# Designing an antibody against an Imm42 family immunity protein

A surface that mixes charged and nonpolar groups sets a binder two tasks: covering the hydrocarbon and finding partners for the charges. The largely helical site studied here, on an Imm42 family immunity protein from Burkholderiaceae, places arginines, lysine and acidic residues among glycines and hydrophobic side chains. All structures and outcomes below are predictions from a structural model, plausible but untested by experiment.

Target sequence: MIFGDPNLFSVWFDPVELWSTNSIKNGCLSYVIGGKFISTAKSTIGADITQMSALECLRRDIGDGGIFDLPVREAYKVLCDRAFPSVDSGANCSERTYLVSVGSLLDDGHNIFLLNSESKSKLICGCDGDSGESVFELILDNGVVESVIRGSIDGWGAFMRMIKNI

Starting antibody Fv: VH: EVKLVESGGGLVKPGGSLKLSCAASGFSLEYSNMSWVRQTADKRLEWVASIYGQGLEEYSGSVKGRFTISRDIARNILYLQMSSLRSEDTAMYYCARSELIVPGFAYWGQGTLVTVSA VL: DVVVTQTPLSLPVSLGDQASISCRSSQSLQEGFWGNYFEWYLQKPGQSPKLLIYKASDRTSGVPDRFSGSGSGTDFTLKISRVEAEDLGVYYCFQINFLAITFGGGTKLEIK

Computed backbone of the complex, before any changes:
Amino acid sequence: MIFGDPNLFSVWFDPVELWSTNSIKNGCLSYVIGGKFISTAKSTIGADITQMSALECLRRDIGDGGIFDLPVREAYKVLCDRAFPSVDSGANCSERTYLVSVGSLLDDGHNIFLLNSESKSKLICGCDGDSGESVFELILDNGVVESVIRGSIDGWGAFMRMIKNI
Amino acid sequence: EVKLVESGGGLVKPGGSLKLSCAASGFSLEYSNMSWVRQTADKRLEWVASIYGQGLEEYSGSVKGRFTISRDIARNILYLQMSSLRSEDTAMYYCARSELIVPGFAYWGQGTLVTVSA
Amino acid sequence: DVVVTQTPLSLPVSLGDQASISCRSSQSLQEGFWGNYFEWYLQKPGQSPKLLIYKASDRTSGVPDRFSGSGSGTDFTLKISRVEAEDLGVYYCFQINFLAITFGGGTKLEIK
């Protein structure tokens, strides 16, 4: 099941029946961003959906944190430092407002952030253990990322209802 | 401004067919979750069908196999094709839209009446 | 089959009274965005239903703070602290989750 435009932003759920029970669907989860697959084969899809449903961008206007216009590698480092502060940094808590990769994608080291300016939105994507050379951004219209994530959650709900009523 | 206007209701005999339309404005159907909800004469509300994001369709058990939800993205119109109509399908049919933080029905049309009677 | 039982079916009140409407789901469901989400709707005479409360307790824009939603698990309540004439009509609860999409049977709030 795919939701959204893979040339912009899309979410792909691929439950594997042989790995699954009636109540627990295991398989692959991907964000496809600007034609690039950001994937995990370690998804318990319902658990990832539950975490996606709690994302701040689905609950309020998250803004841009004052960093929309920074060069992408600088913005990515700022976002990672805020979301994953080191123990000795003096930070009292993490700030994960802009983080849109959760659950199995985040566990695989995929750090994906959404920034919303007044006119445009931006995805900023990177991976743990990378020297920052693979960090990239994509500019989108406001609301597209949130609408696609919401659509994927709703679509998963519909899928689960259909299989439970068999 | 979000606006939903249903049409196509009327009187039909049991076993007959009818196609409802919902003209949408102020937003695009392309990535919207859209639903049909009906209200019977006793004022009970029943979810009928939904269409999600990329065109995934879901139906209540009472209409599955008889009704088809569809849309025309270019004209921004939601449809409900009803077939094998029964007397219990008599209701006011509403077009409804979910929203980002509202999984149910944030916006409703005015409804169109369907009467199934011999 | 998930059943949502709404009580009472009719609630006669005087203006200024407190009103309380209850919904109970036949199954305990997962919490979160898609867990035990209840919404509350009001349908005034001659109108379409209108969303009042989502996520069990969050008021939509323009809904007065005399409306309060609460509950978790299987039991949910809508309270109106001081009923006004504009509050009259039929109230519906609504559940959406991974198991079902279901309305309650309705509660008619009317003047004694």

Residues are numbered sequentially along each chain, not by an antibody convention. Antibody residues are labelled heavy or light. Each trial makes replacements in the parent, the best design so far, and is compared with it.

## Trial 1

Heavy Glu58Lys with light Tyr37Met, Ile96Leu and Phe98Thr makes predicted affinity fall sharply. In the parent, heavy Glu58 in CDR-H2 forms a salt bridge with target Arg161, and light Phe98 in CDR-L3 rests on target Trp156 and Gly157. The other two positions make little contact. Lysine could turn attraction into repulsion, but the model cannot place the variant reliably, and the four effects cannot be separated.

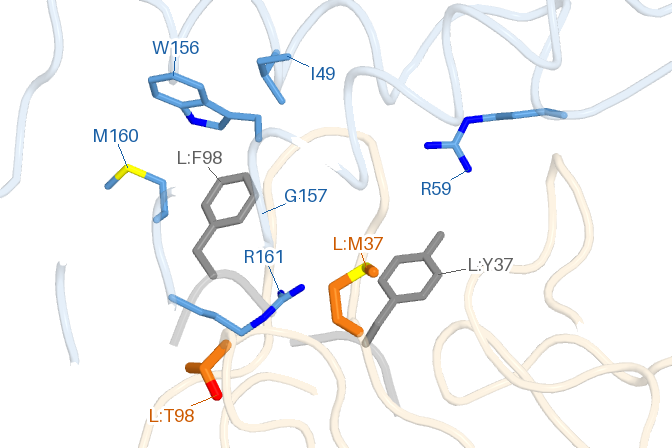
Light Phe98Thr and Tyr37Met, overlaid on the parent's pose near target Trp156, Gly157 and Arg161, with old side chains gray, new ones orange and target residues blue. Throughout, dashed lines are the polar contacts of just the one model drawn; the discussion ignores those that don't recur across predictions.

## Trial 2

With light Trp34Glu and Asn97Trp, the antibody is much less likely to bind, by the model. Light Trp34 in CDR-L1 lies against target Ser53, Arg150 and Ile153, while the backbone of light Asn97 in CDR-L3 hydrogen-bonds to target Arg161. No dependable pose emerges. Glutamate may cover the isoleucine poorly, or the new tryptophan may crowd the backbone bond.

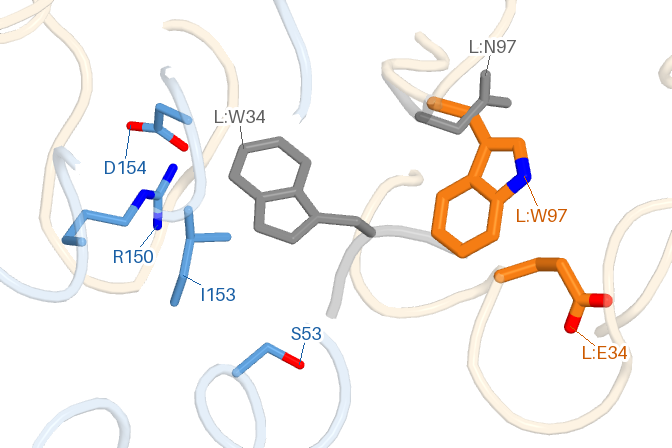
Light Trp34Glu and Asn97Trp, overlaid on the parent's pose near target Ser53, Arg150 and Ile153.

## Trial 3

Heavy Ile101Phe, in CDR-H3, leaves predicted affinity about the same. Isoleucine contacts target Arg59, and the ring reaches target Leu58 as well. Elsewhere, light Trp34 gains contact with target Ile49 and Gly157, while light Leu99 leaves target Lys164. The extra bulk brings no clear benefit, so the parent stays.

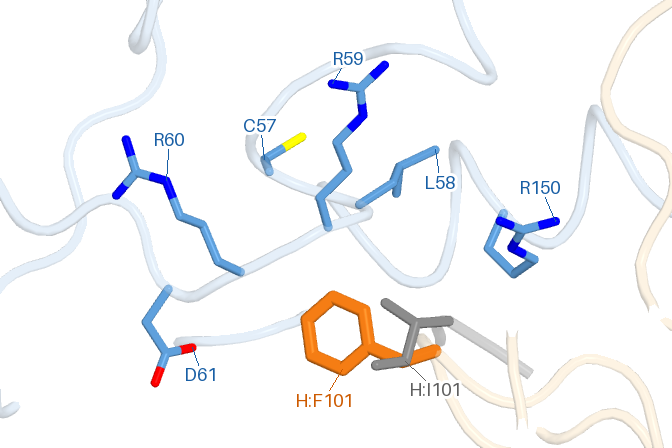
Heavy Ile101Phe beside target Leu58 and Arg59.

## Trial 4

Predicted affinity decreases greatly with heavy Glu58Tyr and Leu100Tyr. Heavy Leu100 in CDR-H3 sits against target Leu58, Glu146 and Arg150, and its backbone hydrogen-bonds to that arginine. Tyrosine adds bulk and a hydroxyl there, while at heavy 58 it removes the charge paired with target Arg161. Either could explain why the pose becomes uncertain.

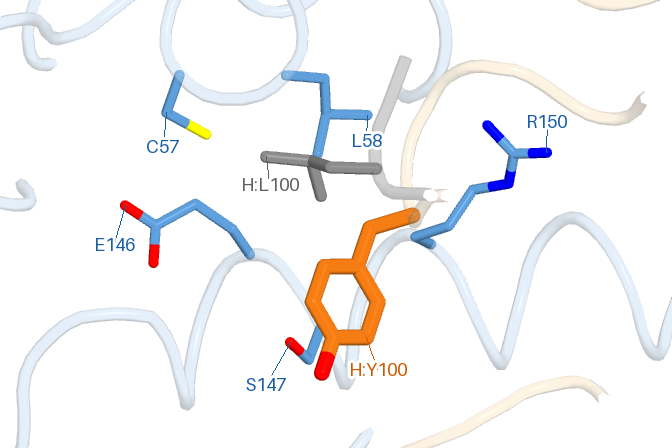
Heavy Leu100Tyr, overlaid on the parent's pose near target Leu58, Glu146 and Arg150.

## Trial 5

Combining heavy Glu58Gln and Leu100Pro with light Phe33Trp and Asn97Asp makes predicted affinity fall steeply, leaving no reliable pose. Glutamine cannot form the salt bridge to target Arg161. Proline and aspartate alter the residues whose backbones bond to target Arg150 and Arg161, and proline may distort its loop. Light Phe33 in CDR-L1 only grazes target Ser53 and Arg59 in the parent. No single cause can be assigned.

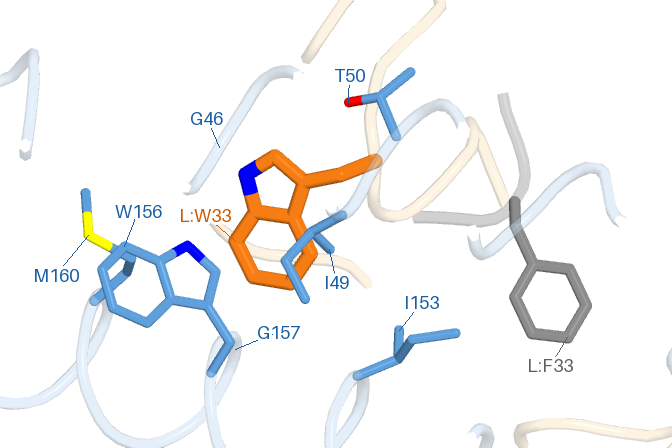
Light Phe33Trp, overlaid on the parent's pose near target Ile49, Thr50 and Trp156.

## Trial 6

Heavy Tyr52Arg alone makes the antibody far less likely to bind, by the model. This CDR-H2 tyrosine lies on target Asp154 and Ala158 and hydrogen-bonds to target Arg161. Arginine might pair with the aspartate, but no convincing complex forms. Losing the ring and bringing a positive charge near target Arg161 may both be costly.

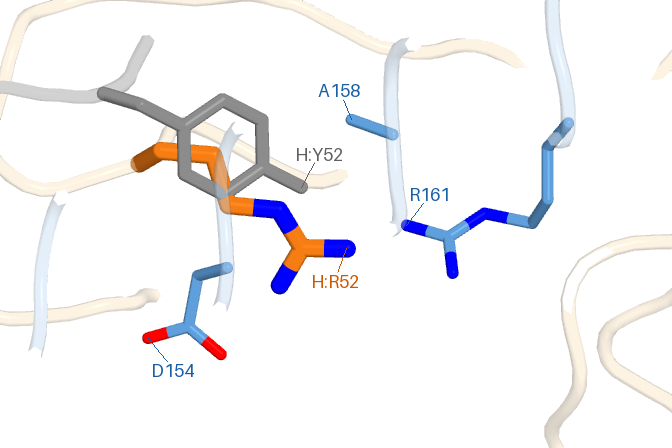
Heavy Tyr52Arg with target Asp154, Ala158 and Arg161.

## Trial 7

Heavy Tyr52Ser and light Phe33Leu together produce a large decrease in predicted affinity, and the pose is unresolved. Serine keeps a hydroxyl but is probably too short to span target Asp154, Ala158 and Arg161. Because light Phe33 makes only marginal contact, the lost tyrosine is the likelier cause, though it is not isolated here.

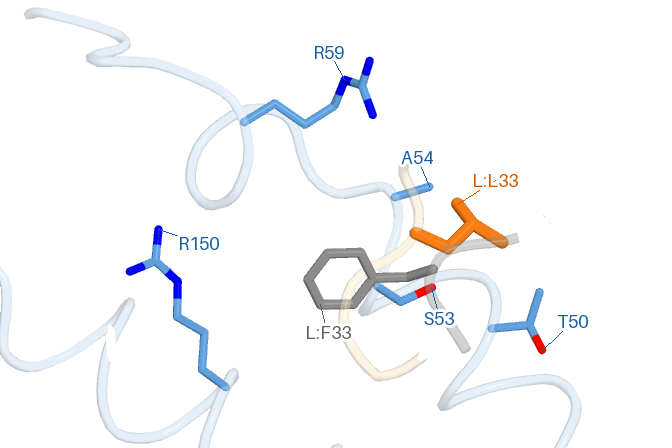
Light Phe33Leu near target Ser53 and Arg59.

## Trial 8

Predicted affinity falls heavily with heavy Asn33Lys, Tyr52Arg and Glu58Asp plus light Lys55Gln. Heavy Asn33 in CDR-H1 hydrogen-bonds to target Asp154 in the parent. Aspartate shortens the acid facing target Arg161, and glutamine in CDR-L2 removes a positive charge near target Arg59. The variant cannot be placed with confidence, but heavy Tyr52Arg does that alone, so little is learned about the others.

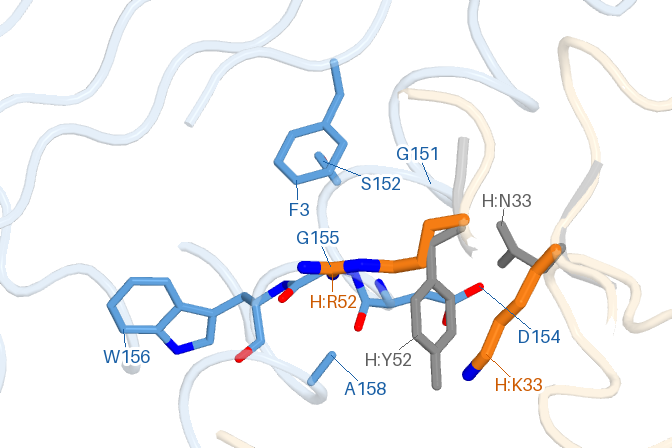
Heavy Tyr52Arg and Asn33Lys, overlaid on the parent's pose near target Asp154 and Ala158.

## Trial 9

With heavy Pro103Thr and light Asn97Phe, binding is much less likely, by the model, and no trustworthy pose remains. Heavy Pro103 in CDR-H3 only brushes target Arg150 but may hold its loop in shape. A ring at light 97 could disturb the backbone bond to target Arg161.

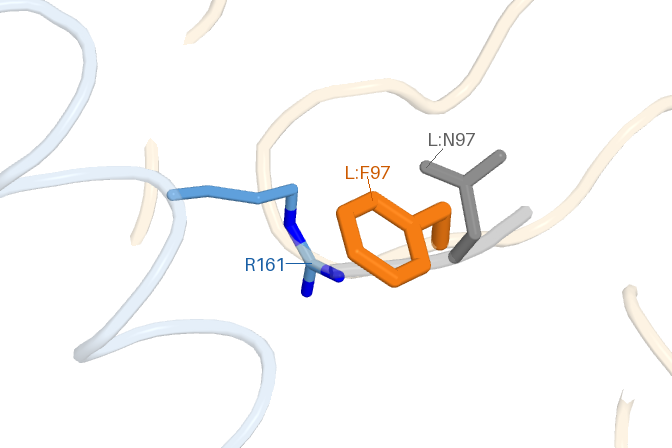
Light Asn97Phe, overlaid on the parent's pose beside target Arg161.

## Trial 10

Heavy Leu100Phe makes predicted affinity rise sharply. The ring gives up target Leu58 but adds target Gly143 and Ser147, keeping the contacts with target Glu146 and Arg150 and the backbone hydrogen bond. Light Trp34 gains target Gly46, Trp156 and Met160, while light Phe98 leaves target Gly157.

A flat, nonpolar ring probably covers this stretch of helix better than leucine. The result with tyrosine in trial 4 may thus reflect its hydroxyl or the accompanying loss of heavy Glu58. This variant becomes the parent.

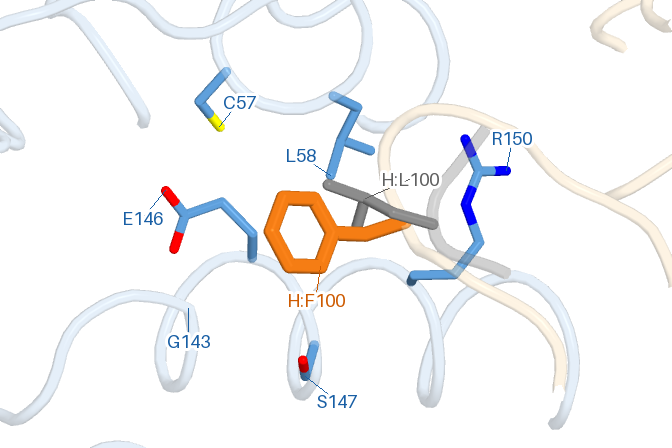
Heavy Leu100Phe among target Gly143, Glu146, Ser147 and Arg150.

## Trial 11

Light Phe33Asn and Phe98Leu increase predicted affinity. At light 33, a faint contact with target Thr50 gives way to no consistent contact. At light 98, the ring skims target Arg161 and Lys164, and leucine also brushes target Gly157 and Met160. These weak contacts do not explain the gain. Both replacements are carried forward.

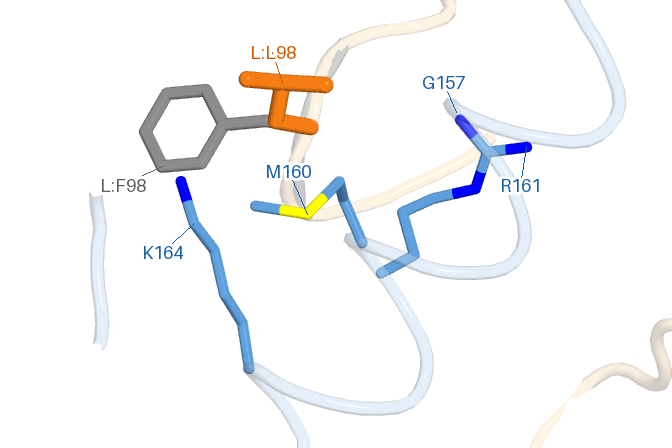
Light Phe98Leu near target Gly157, Met160, Arg161 and Lys164.

## Trial 12

Heavy Tyr52Phe, Gln54Leu and Leu56Phe, with light Ile101Leu, cause a large fall in predicted affinity. In the parent's CDR-H2, heavy Tyr52 covers target Asp154, Gly155 and Ala158, heavy Gln54 hydrogen-bonds to the backbone of target Gly4, and heavy Leu56 meets target Phe3, Gly155 and Met162. Light Ile101 in CDR-L3 rests on target Arg161. Removing polar groups and reshaping these contacts may together be too much, but with no secure pose the cause stays open.

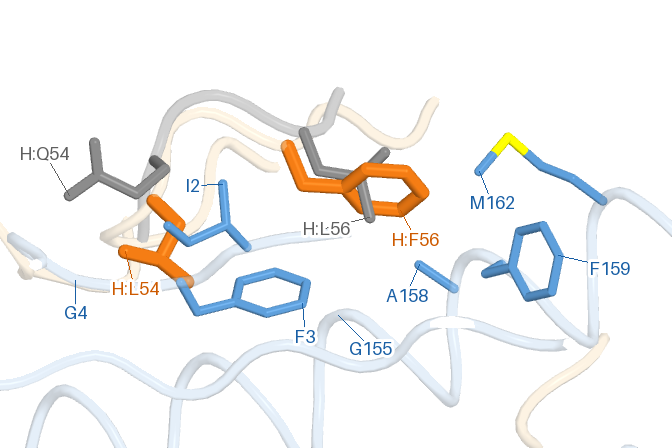
Heavy Gln54Leu and Leu56Phe, overlaid on the parent's pose near target Phe3, Gly4 and Met162.

## Trial 13

Heavy Glu57Thr with light Trp34Val, Gly35Pro and Leu99Asp makes the antibody more likely to bind, by the model. In CDR-L1, tryptophan's hydrogen bond to the backbone of target Gly46 and its broad packing give way to valine against target Gly157 and Met160. Proline contacts target Ile153 and Gly157, where glycine had no steady partner.

In CDR-L3, aspartate turns a glancing contact with target Lys164 into a salt bridge, and light Leu98 settles onto target Met160 and Lys164. Heavy 57 only grazes target Met162 before and after. The charge pair and a stiffer loop are plausible contributors, though neither is isolated. All four replacements pass into the parent.

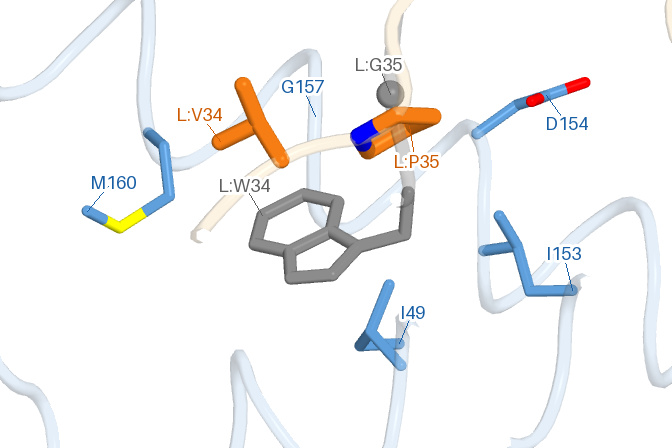
Light Trp34Val and Gly35Pro near target Ile153, Gly157 and Met160, with the old binder overlaid on the new pose.

## Trial 14

Predicted affinity is essentially unchanged by heavy Ile101Thr. Contact shifts from target Arg59 and Arg60 to target Leu58 and Arg59, and light Val34 loses target Gly157. Taken with trial 3, this suggests a position tolerant of both size and polarity. Isoleucine is retained.

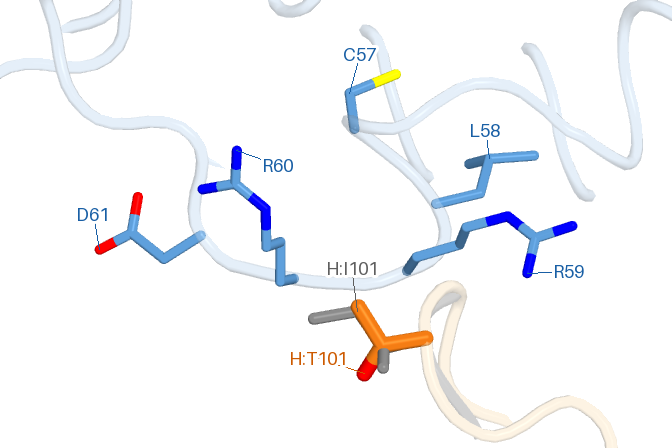
Heavy Ile101Thr beside target Leu58, Arg59 and Arg60.

## Trial 15

With heavy Pro103Ser, predicted affinity decreases. Both residues make only slight contact with target Arg150, while heavy Leu56 loses its packing on target Phe3. Proline may matter by restraining CDR-H3, which would also fit trial 9. The replacement is not kept.

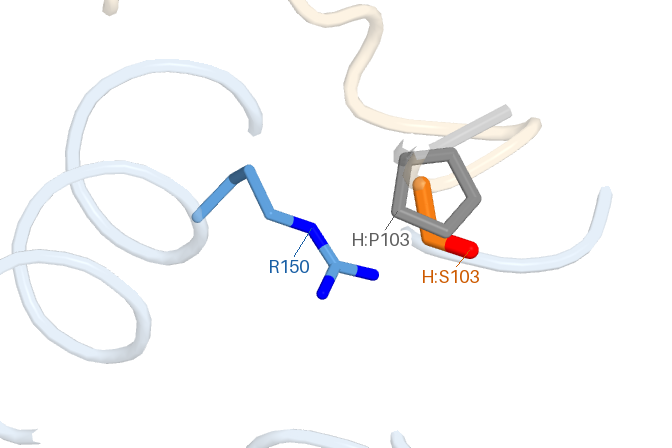
Heavy Pro103Ser beside target Arg150.

## The resulting design

The best design comes from trial 13. It carries heavy Glu57Thr and Leu100Phe with light Phe33Asn, Trp34Val, Gly35Pro, Phe98Leu and Leu99Asp. Its interface is confidently modelled, and its predicted affinity is far above that of the start.

Final sequence: VH: EVKLVESGGGLVKPGGSLKLSCAASGFSLEYSNMSWVRQTADKRLEWVASIYGQGLTEYSGSVKGRFTISRDIARNILYLQMSSLRSEDTAMYYCARSEFIVPGFAYWGQGTLVTVSA VL: DVVVTQTPLSLPVSLGDQASISCRSSQSLQEGNVPNYFEWYLQKPGQSPKLLIYKASDRTSGVPDRFSGSGSGTDFTLKISRVEAEDLGVYYCFQINLDAITFGGGTKLEIK

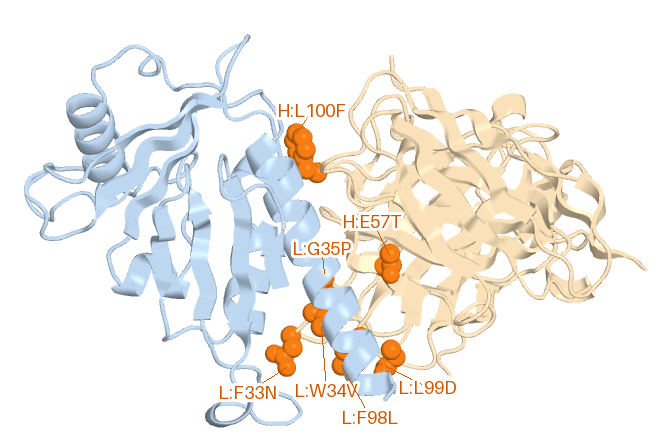
The final complex, with the target pale blue, the antibody pale orange and side chains that differ from the start as orange spheres.

## What the target wants from a binder

The predictions favor rings laid against the target's helical surface. The clearest evidence is for phenylalanine at heavy 100, spanning target Gly143 to Arg150, and tyrosine at heavy 52, over target Asp154, Gly155 and Ala158. Compact nonpolar residues at light 34, 35 and 98 cover target Ile153, Gly157 and Met160, although they are tested only in combinations. Heavy Gln54 and Leu56 meet target Phe3.

The favored design also gives the target's charges partners. Heavy Glu58 pairs with target Arg161, and light Asp99 with target Lys164. Heavy Asn33 and light Tyr37 hydrogen-bond to target Asp154, while the backbones of heavy Phe100 and light Asn97 bond to target Arg150 and Arg161, respectively.

The predictions argue against arginine at heavy 52 and serine in place of heavy Pro103. Every variant altering heavy Glu58 or light Asn97 also fares badly, always alongside other replacements, so keeping both is prudent. Heavy 101, by contrast, accepts isoleucine, phenylalanine or threonine with little change in predicted affinity.